# A helical minibinder against a bacterial four helix bundle protein

The starting design is a 70-residue minibinder that lays two helices against its target, a four helix bundle protein from bacteria.

Target sequence: MNDYQKKLCDKMDVYVHGVYKVTKIFPKEETFGVTSQFRRSSLSVVLNYIEGYARGRLKSRLHFLEISFASLQESKYLLKFSFEEKYLLEDNYQKLKSYSEEISAMLWKEIENISNHLKNFSN

Starting design: SEEDEAMARYLRWFIRQLKRDRRSAKRYLKELEDEDGDGGDRALPKRLLRYIIKELNEMIAQYEEALAAL

Folding the sequences together gives this model.
């Protein structure tokens, strides 16, 4: 794992722990709704990224990184929804939003790099 | 009741998703442990996978308890 990938994993780690921290105080009515969906989507970002990292084939790696990216977009939606429902405070929202945007940019760059590599060397 | 039956179906479906995620995480953690043991360059991914498994275990247990209470 290179320095870029380690930094990305570190940001994902901070994001997932942050999601668990803020969802502890969500309404009990959300336990099997938004709370669980938000937590699962945040875990899926990390799980699929790590699985993509371990793949020896670039097409397979690209597939898991795309799933990780999609999971991140789901978690970003749930973050925004949770803030709009007033389940978390502005400071926590802005912190998690910032991490999610950094992770999204770094994931997208890695996806683009692999995609461009595949186009240049697949023929 | 019909509401309890619908909730039971939802809880069972979500538990299946969580268990699938947990199997994937456990399989991949084992692969990393077999490649380089407990240390080295793979320490961070292994720590994250252990965290994911722990959280999935807790969520599965919570859902299973809710299902049994129906």

All structures and binding effects described here are computed predictions, not laboratory measurements.

The binder's first helix runs from the target's loop residue Phe32, past Arg40, to Glu51. Its second helix returns along a nonpolar strip formed by the target's Ile50, Val46, Leu47 and Leu43, and ends beside Phe32. Each variant is made from and compared with the working design, the best one up to that point.

## 1. Leucine 44 to glutamate and tyrosine 51 to leucine

In the binder's second helix, Leu44 touches target Cys9, and Tyr51 lies against target Val16 and His17. With both replaced, predicted affinity decreases sharply, and no reliable bound arrangement emerges. A charge at a nonpolar contact and the loss of a broad ring are both plausible causes, but their effects cannot be separated.

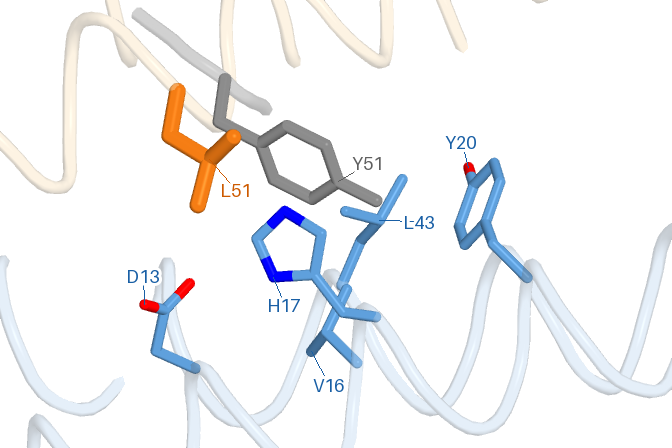
Tyrosine 51 to leucine near target Val16, His17 and Tyr20, with the old side chain gray, the new one orange and target residues blue. Throughout, dashed lines are the polar contacts of just the one model drawn; the text follows the consensus of the predictions, so the two can differ.

## 2. Glutamate 55 to phenylalanine

The binder's Glu55 rests against target Tyr20 and Leu43. The phenylalanine variant is expected to be a much weaker binder and cannot be placed on the target with confidence. Although these neighbors offer nonpolar surface, a rigid ring may not fit between them.

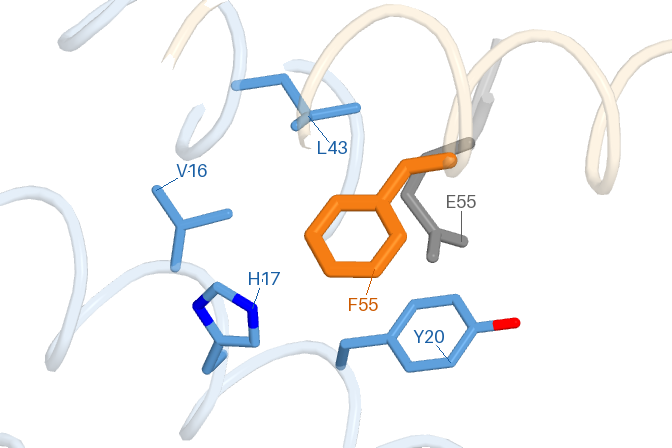
Glutamate 55 to phenylalanine, beside target Tyr20 and Leu43.

## 3. Leucine 48 to phenylalanine

Leu48 of the second helix nestles among target Cys9, Asp13, Val46 and Ile50. The change is computed to be strongly unfavorable, leaving the binder's position uncertain. This enclosed site probably matches the shape of leucine better than that of a larger, flat ring.

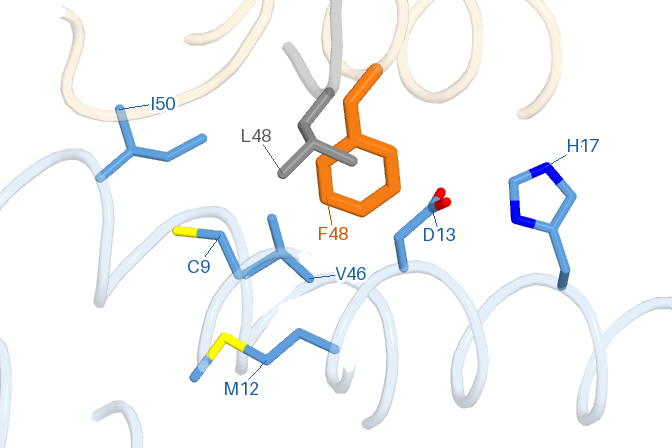
Leucine 48 to phenylalanine, among target Cys9, Asp13, Val46 and Ile50.

## 4. Methionine 59 to tryptophan

Farther along that helix, Met59 touches target Arg39. The tryptophan design comes out far behind in the prediction. Its ring reaches target Ser36, Arg39, Arg40 and Leu43, but binder Leu18 loses target Arg40, and binder Pro45 and Leu48 lose target Ile50. The bulky ring seems to gain local contact by unseating other parts of the interface.

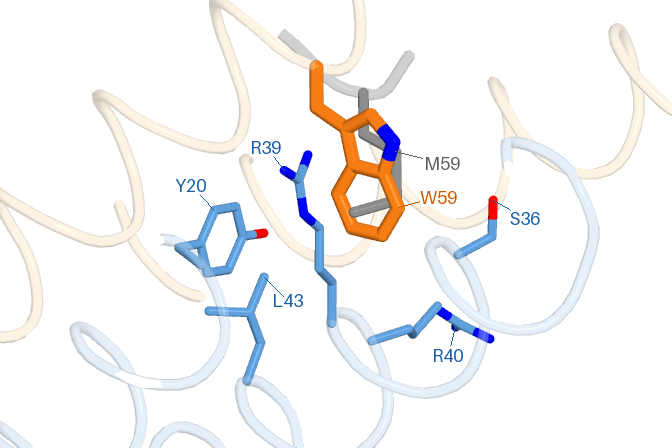
Methionine 59 to tryptophan, with target Ser36, Arg39, Arg40 and Leu43.

## 5. Leucine 11 to lysine and serine 24 to glutamine

In the binder's first helix, Leu11 touches target Phe32, and Ser24 hydrogen bonds to target Glu51. Predicted affinity increases greatly, and both changes enter the working design.

Lys11 still meets Phe32, while Gln24 lies along target Leu47 and Glu51 and hydrogen bonds to target Asn48 and Glu51. Binder Tyr10 leaves Phe32 for a hydrogen bond with target Gln37. Glutamine's longer reach, with an amide that both donates and accepts hydrogen bonds, may explain the gain, although neither change is tested alone.

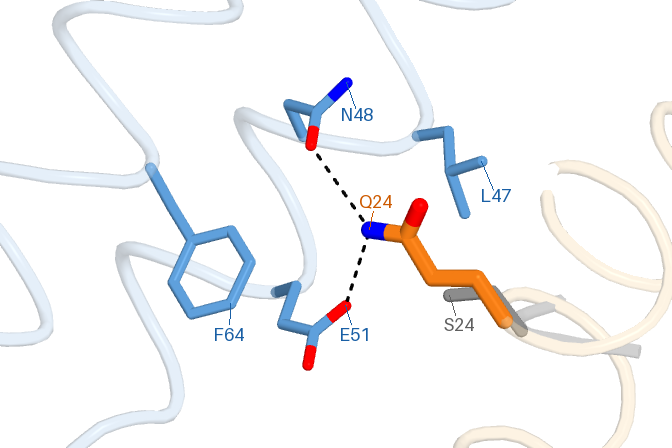
Serine 24 to glutamine, near target Leu47, Asn48 and Glu51.

## 6. Aspartate 21 to tyrosine and tyrosine 51 to glutamate

The binder's Asp21 forms a salt bridge with target Arg40, and its Tyr51 covers target Val16 and His17. This design underperforms badly in silico and has no dependable placement. Tyrosine cannot preserve the ion pair, and glutamate puts an acid where a ring lay, so either change could be responsible.

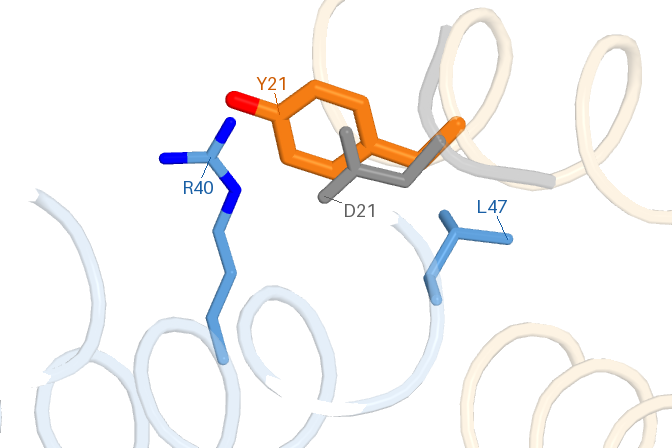
Aspartate 21 to tyrosine, with the variant overlaid on the working design's pose near target Arg40 and Leu47.

## 7. Tyrosine 63 to histidine

Near the binder's end, Tyr63 leans on target Phe32 and Ser36, hydrogen bonding to Ser36 and to the Phe32 backbone. Histidine here is computed to be highly unfavorable. It keeps the Phe32 contact and the Ser36 bond but loses the backbone bond, and binder Lys11 parts from Phe32. The shorter side chain probably cannot span the distance that tyrosine's hydroxyl reaches.

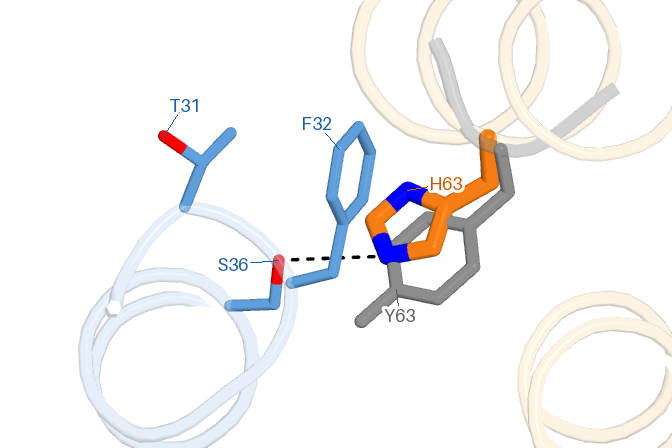
Tyrosine 63 to histidine, beside target Thr31, Phe32 and Ser36.

## 8. Tyrosine 51 to arginine and glutamate 55 to alanine

One turn apart on the binder, Tyr51 meets target Val16 and His17, and Glu55 meets target Tyr20 and Leu43. Predicted affinity decreases steeply. Arg51 keeps His17 and forms a salt bridge with target Asp13 but gives up Val16, while Ala55 only grazes Tyr20. Binder Tyr10 and Phe14 also lose target Gln37. The new ion pair apparently cannot make up for the lost contact.

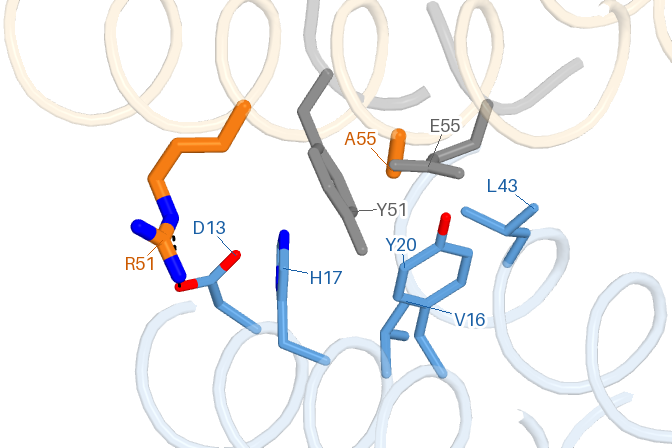
Tyrosine 51 to arginine and glutamate 55 to alanine, with target Asp13, Val16, His17, Tyr20 and Leu43.

## 9. Aspartate 41 to glutamate

Binder Asp41 pairs with target Lys6 in the starting model but has no lasting contact in the working design. With glutamate, predicted affinity is essentially unchanged, and aspartate stays. The longer acid finds no steady partner either, which probably explains the indifference.

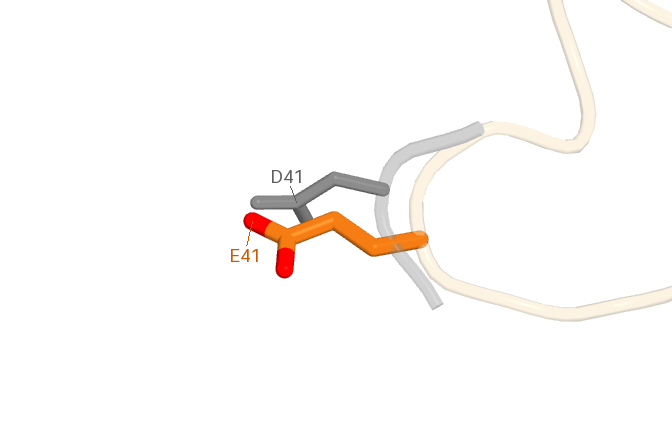
Aspartate 41 to glutamate, with no target residue near enough to draw.

## 10. Glutamine 17 to proline

Gln17, within the binder's first helix, lies against target Arg40. The proline design falls far behind in the prediction, with no well-defined complex. Proline lacks the backbone amide hydrogen that a helix needs, and it likely distorts the segment facing Arg40.

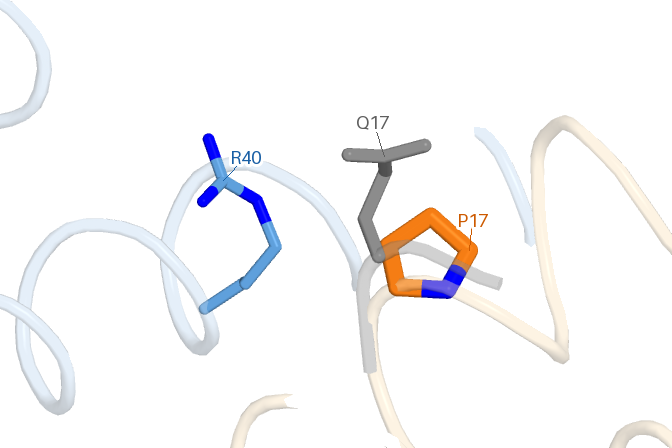
Glutamine 17 to proline, next to target Arg40.

## 11. Leucine 56 to phenylalanine

The binder's Leu56 meets target Leu43 on the nonpolar strip. The variant is expected to be a far weaker binder. Phe56 still touches Leu43, while binder Ala25 gains target Leu47 and binder Met59 loses target Arg39. Crowding by the ring is possible, but these small shifts do not explain so large a loss.

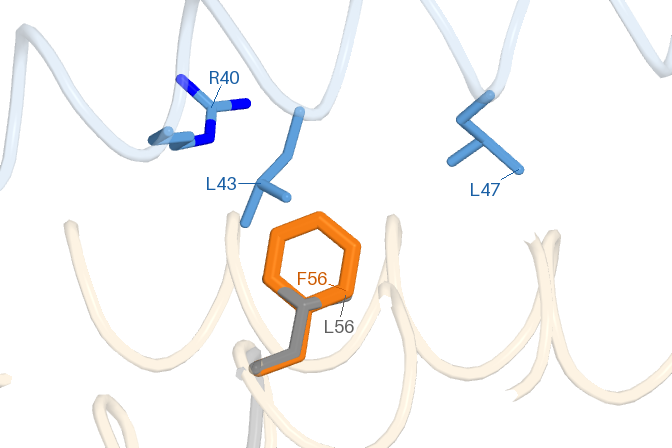
Leucine 56 to phenylalanine, near target Arg40, Leu43 and Leu47.

## 12. Lysine 54 to arginine

Lys54 sits on the binder's second helix without a regular partner on the target. The arginine design comes out level in the prediction and is not carried forward. Arg54 is equally unengaged and keeps the positive charge, so the interface presumably feels little difference.

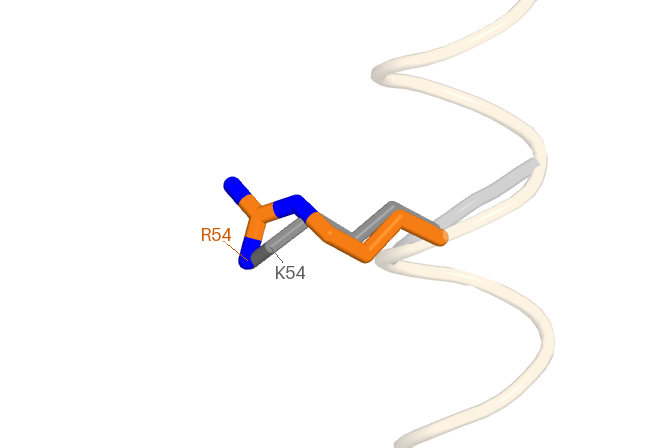
Lysine 54 to arginine, with no target residue within drawing range.

## 13. Tyrosine 28 to valine

Late in the binder's first helix, Tyr28 lies across target Ile50, Glu51 and Ala54. The valine variant outperforms the working design in silico and takes its place.

Val28 touches only Glu51, but binder Glu31 gains a salt bridge with target Arg55, and binder Pro45 settles against target Met1 and Ile50. Binder Met59 loses target Arg39. Removing the large ring may let nearby parts of both helices sit closer, so a residue that touches less can improve the overall fit.

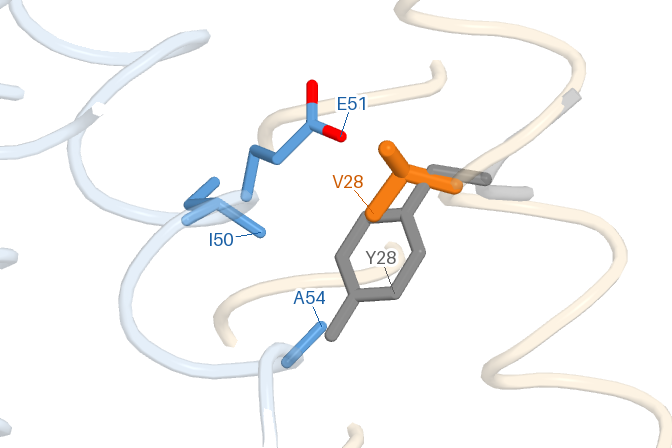
Tyrosine 28 to valine, beside target Ile50, Glu51 and Ala54.

## 14. Arginine 42 to asparagine and glutamate 55 to methionine

The binder's Arg42 hydrogen bonds to target Tyr53, and its Glu55 contacts target Tyr20 and Leu43. The pair is computed to be roughly neutral, and neither change is kept. Asn42 preserves the hydrogen bond and rests against Tyr53, while Met55 retains both neighbors. This suggests that a long, flexible chain matters more than charge at position 55, though the two changes could offset each other.

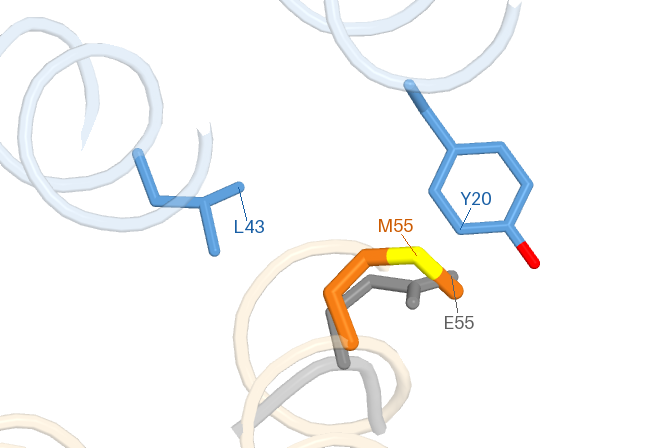
Glutamate 55 to methionine, with target Tyr20 and Leu43.

## 15. Leucine 49 to glutamate

Leu49 of the binder makes a nonpolar contact with target Ile50. Predicted affinity decreases drastically, and the model finds no trustworthy way to seat the binder. A carboxylate here would probably have to shed water without gaining a polar partner.

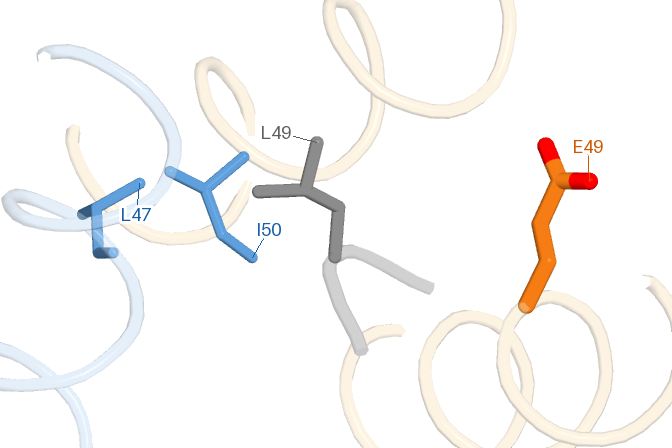
Leucine 49 to glutamate, with the variant superimposed on the working design's pose near target Leu47 and Ile50.

## 16. Phenylalanine 14 to leucine and glutamine 24 to arginine

Binder Phe14 spans target Ser36, Gln37 and Arg40. Binder Gln24 touches target Leu47 and hydrogen bonds to target Asn48 and Glu51. The design underperforms by a wide margin in silico.

Arg24 keeps those partners, now with a salt bridge to Glu51, while Leu14 touches target Phe32 and Arg40. However, binder Gln17 loses its Arg40 contact, Asp21 its salt bridge and Tyr10 its bond to Gln37. Disruption around Arg40 is a likely cause, but it cannot be assigned to either change.

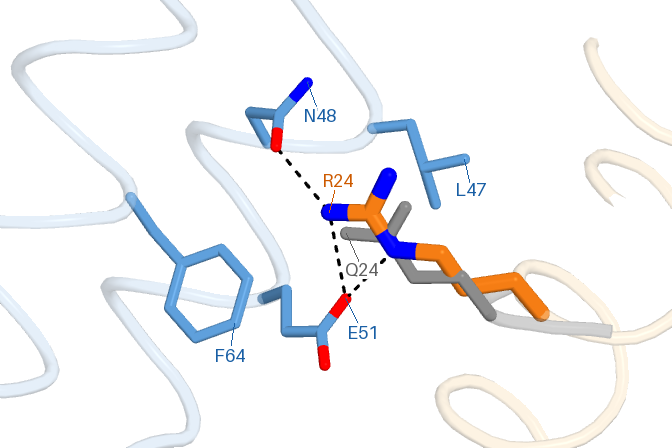
Glutamine 24 to arginine, near target Leu47, Asn48 and Glu51.

## 17. Glutamine 24 to valine and leucine 48 to isoleucine

The binder's Gln24 bonds to target Asn48 and Glu51, and its Leu48 sits among target Cys9, Asp13, Val46 and Ile50. The result is expected to be a weaker binder. Val24 touches only target Leu47, Ile48 no longer reaches Cys9, and binder Glu55 slips off target Leu43. Lost hydrogen bonds and the different branching of isoleucine may both contribute.

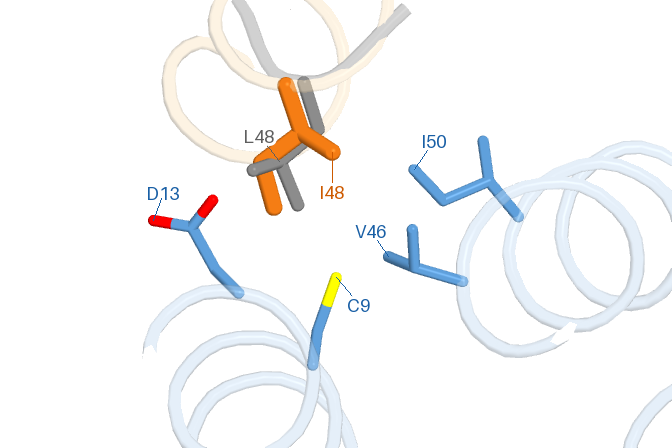
Leucine 48 to isoleucine, among target Cys9, Asp13, Val46 and Ile50.

## 18. Leucine 48 to tyrosine and glutamate 55 to leucine

Binder Leu48 occupies the site lined by target Cys9, Asp13, Val46 and Ile50, while binder Glu55 bridges target Tyr20 and Leu43. This design comes out behind in the prediction. Tyr48 misses Val46, Leu55 keeps only Tyr20, and binder Tyr63 loses its bond to the target's Phe32 backbone. Binder Glu58 gains a hydrogen bond to Tyr20, apparently too little to offset a poorer fit along the second helix.

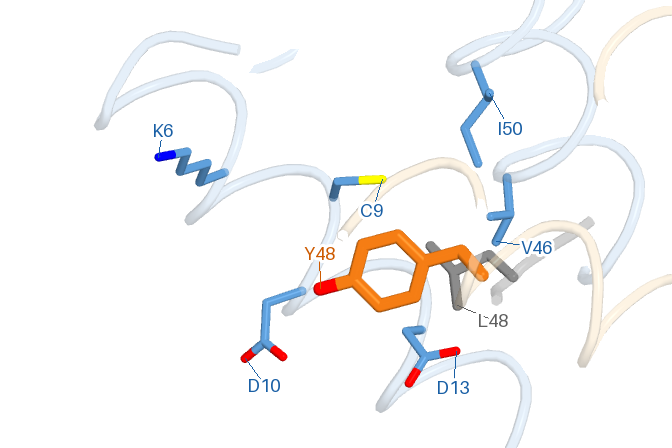
Leucine 48 to tyrosine, with target Cys9, Asp13, Val46 and Ile50.

## 19. Arginine 27 to lysine and leucine 56 to isoleucine

The binder's Arg27 forms a salt bridge with target Glu51 but also lies near the positive target Arg55. Its Leu56 touches target Leu43. Predicted affinity stays about the same, and the working design stands. Lys27 loses the bridge while remaining near Arg55, and Ile56 merely brushes Leu43, so neither original contact seems essential.

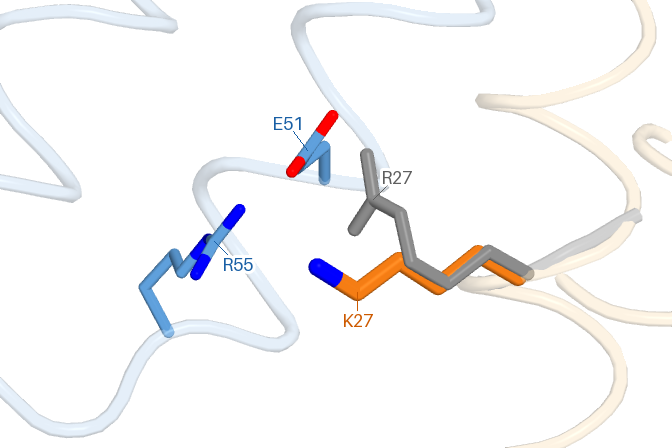
Arginine 27 to lysine, near target Glu51 and Arg55.

## The final design and what the target favors

The best design in the series carries leucine 11 to lysine, serine 24 to glutamine and tyrosine 28 to valine. Its interface is modelled with confidence, and it is expected to be a much stronger binder than the start.

Final design: SEEDEAMARYKRWFIRQLKRDRRQAKRVLKELEDEDGDGGDRALPKRLLRYIIKELNEMIAQYEEALAAL

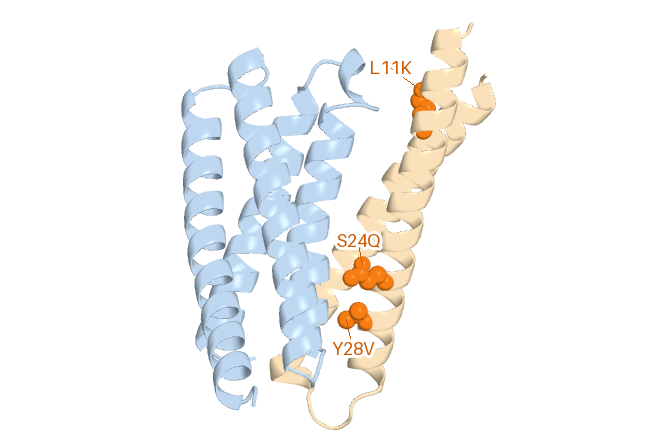
The whole final complex, with the target pale blue, the binder pale orange and the side chains that differ from the start as orange spheres.

On the binder's first helix, the predictions favor Phe14, Gln17 and the acidic Asp21 gathered around target Arg40. They also favor Lys11 beside target Phe32 together with Gln24, whose amide reaches target Asn48 and Glu51, and a compact valine over tyrosine at position 28.

On the second helix, they favor aliphatic side chains along the nonpolar strip, with leucine at positions 48 and 49 and a residue of similar size at 56. Binder Ile52 also lies on this strip but is never varied. Tyrosine is preferred at 51, over target Val16 and His17, and at 63, where it reaches the backbone of the target's loop. Position 55 appears to suit a long, flexible chain such as glutamate or methionine.

The predictions argue against aromatic bulk at binder positions 48, 55, 56 and 59, an acid at 49 and proline at 17, whereas conservative swaps at 41 and 54 make little difference. Overall, they favor side chains that let both helices stay seated over those that add local contacts at the expense of others.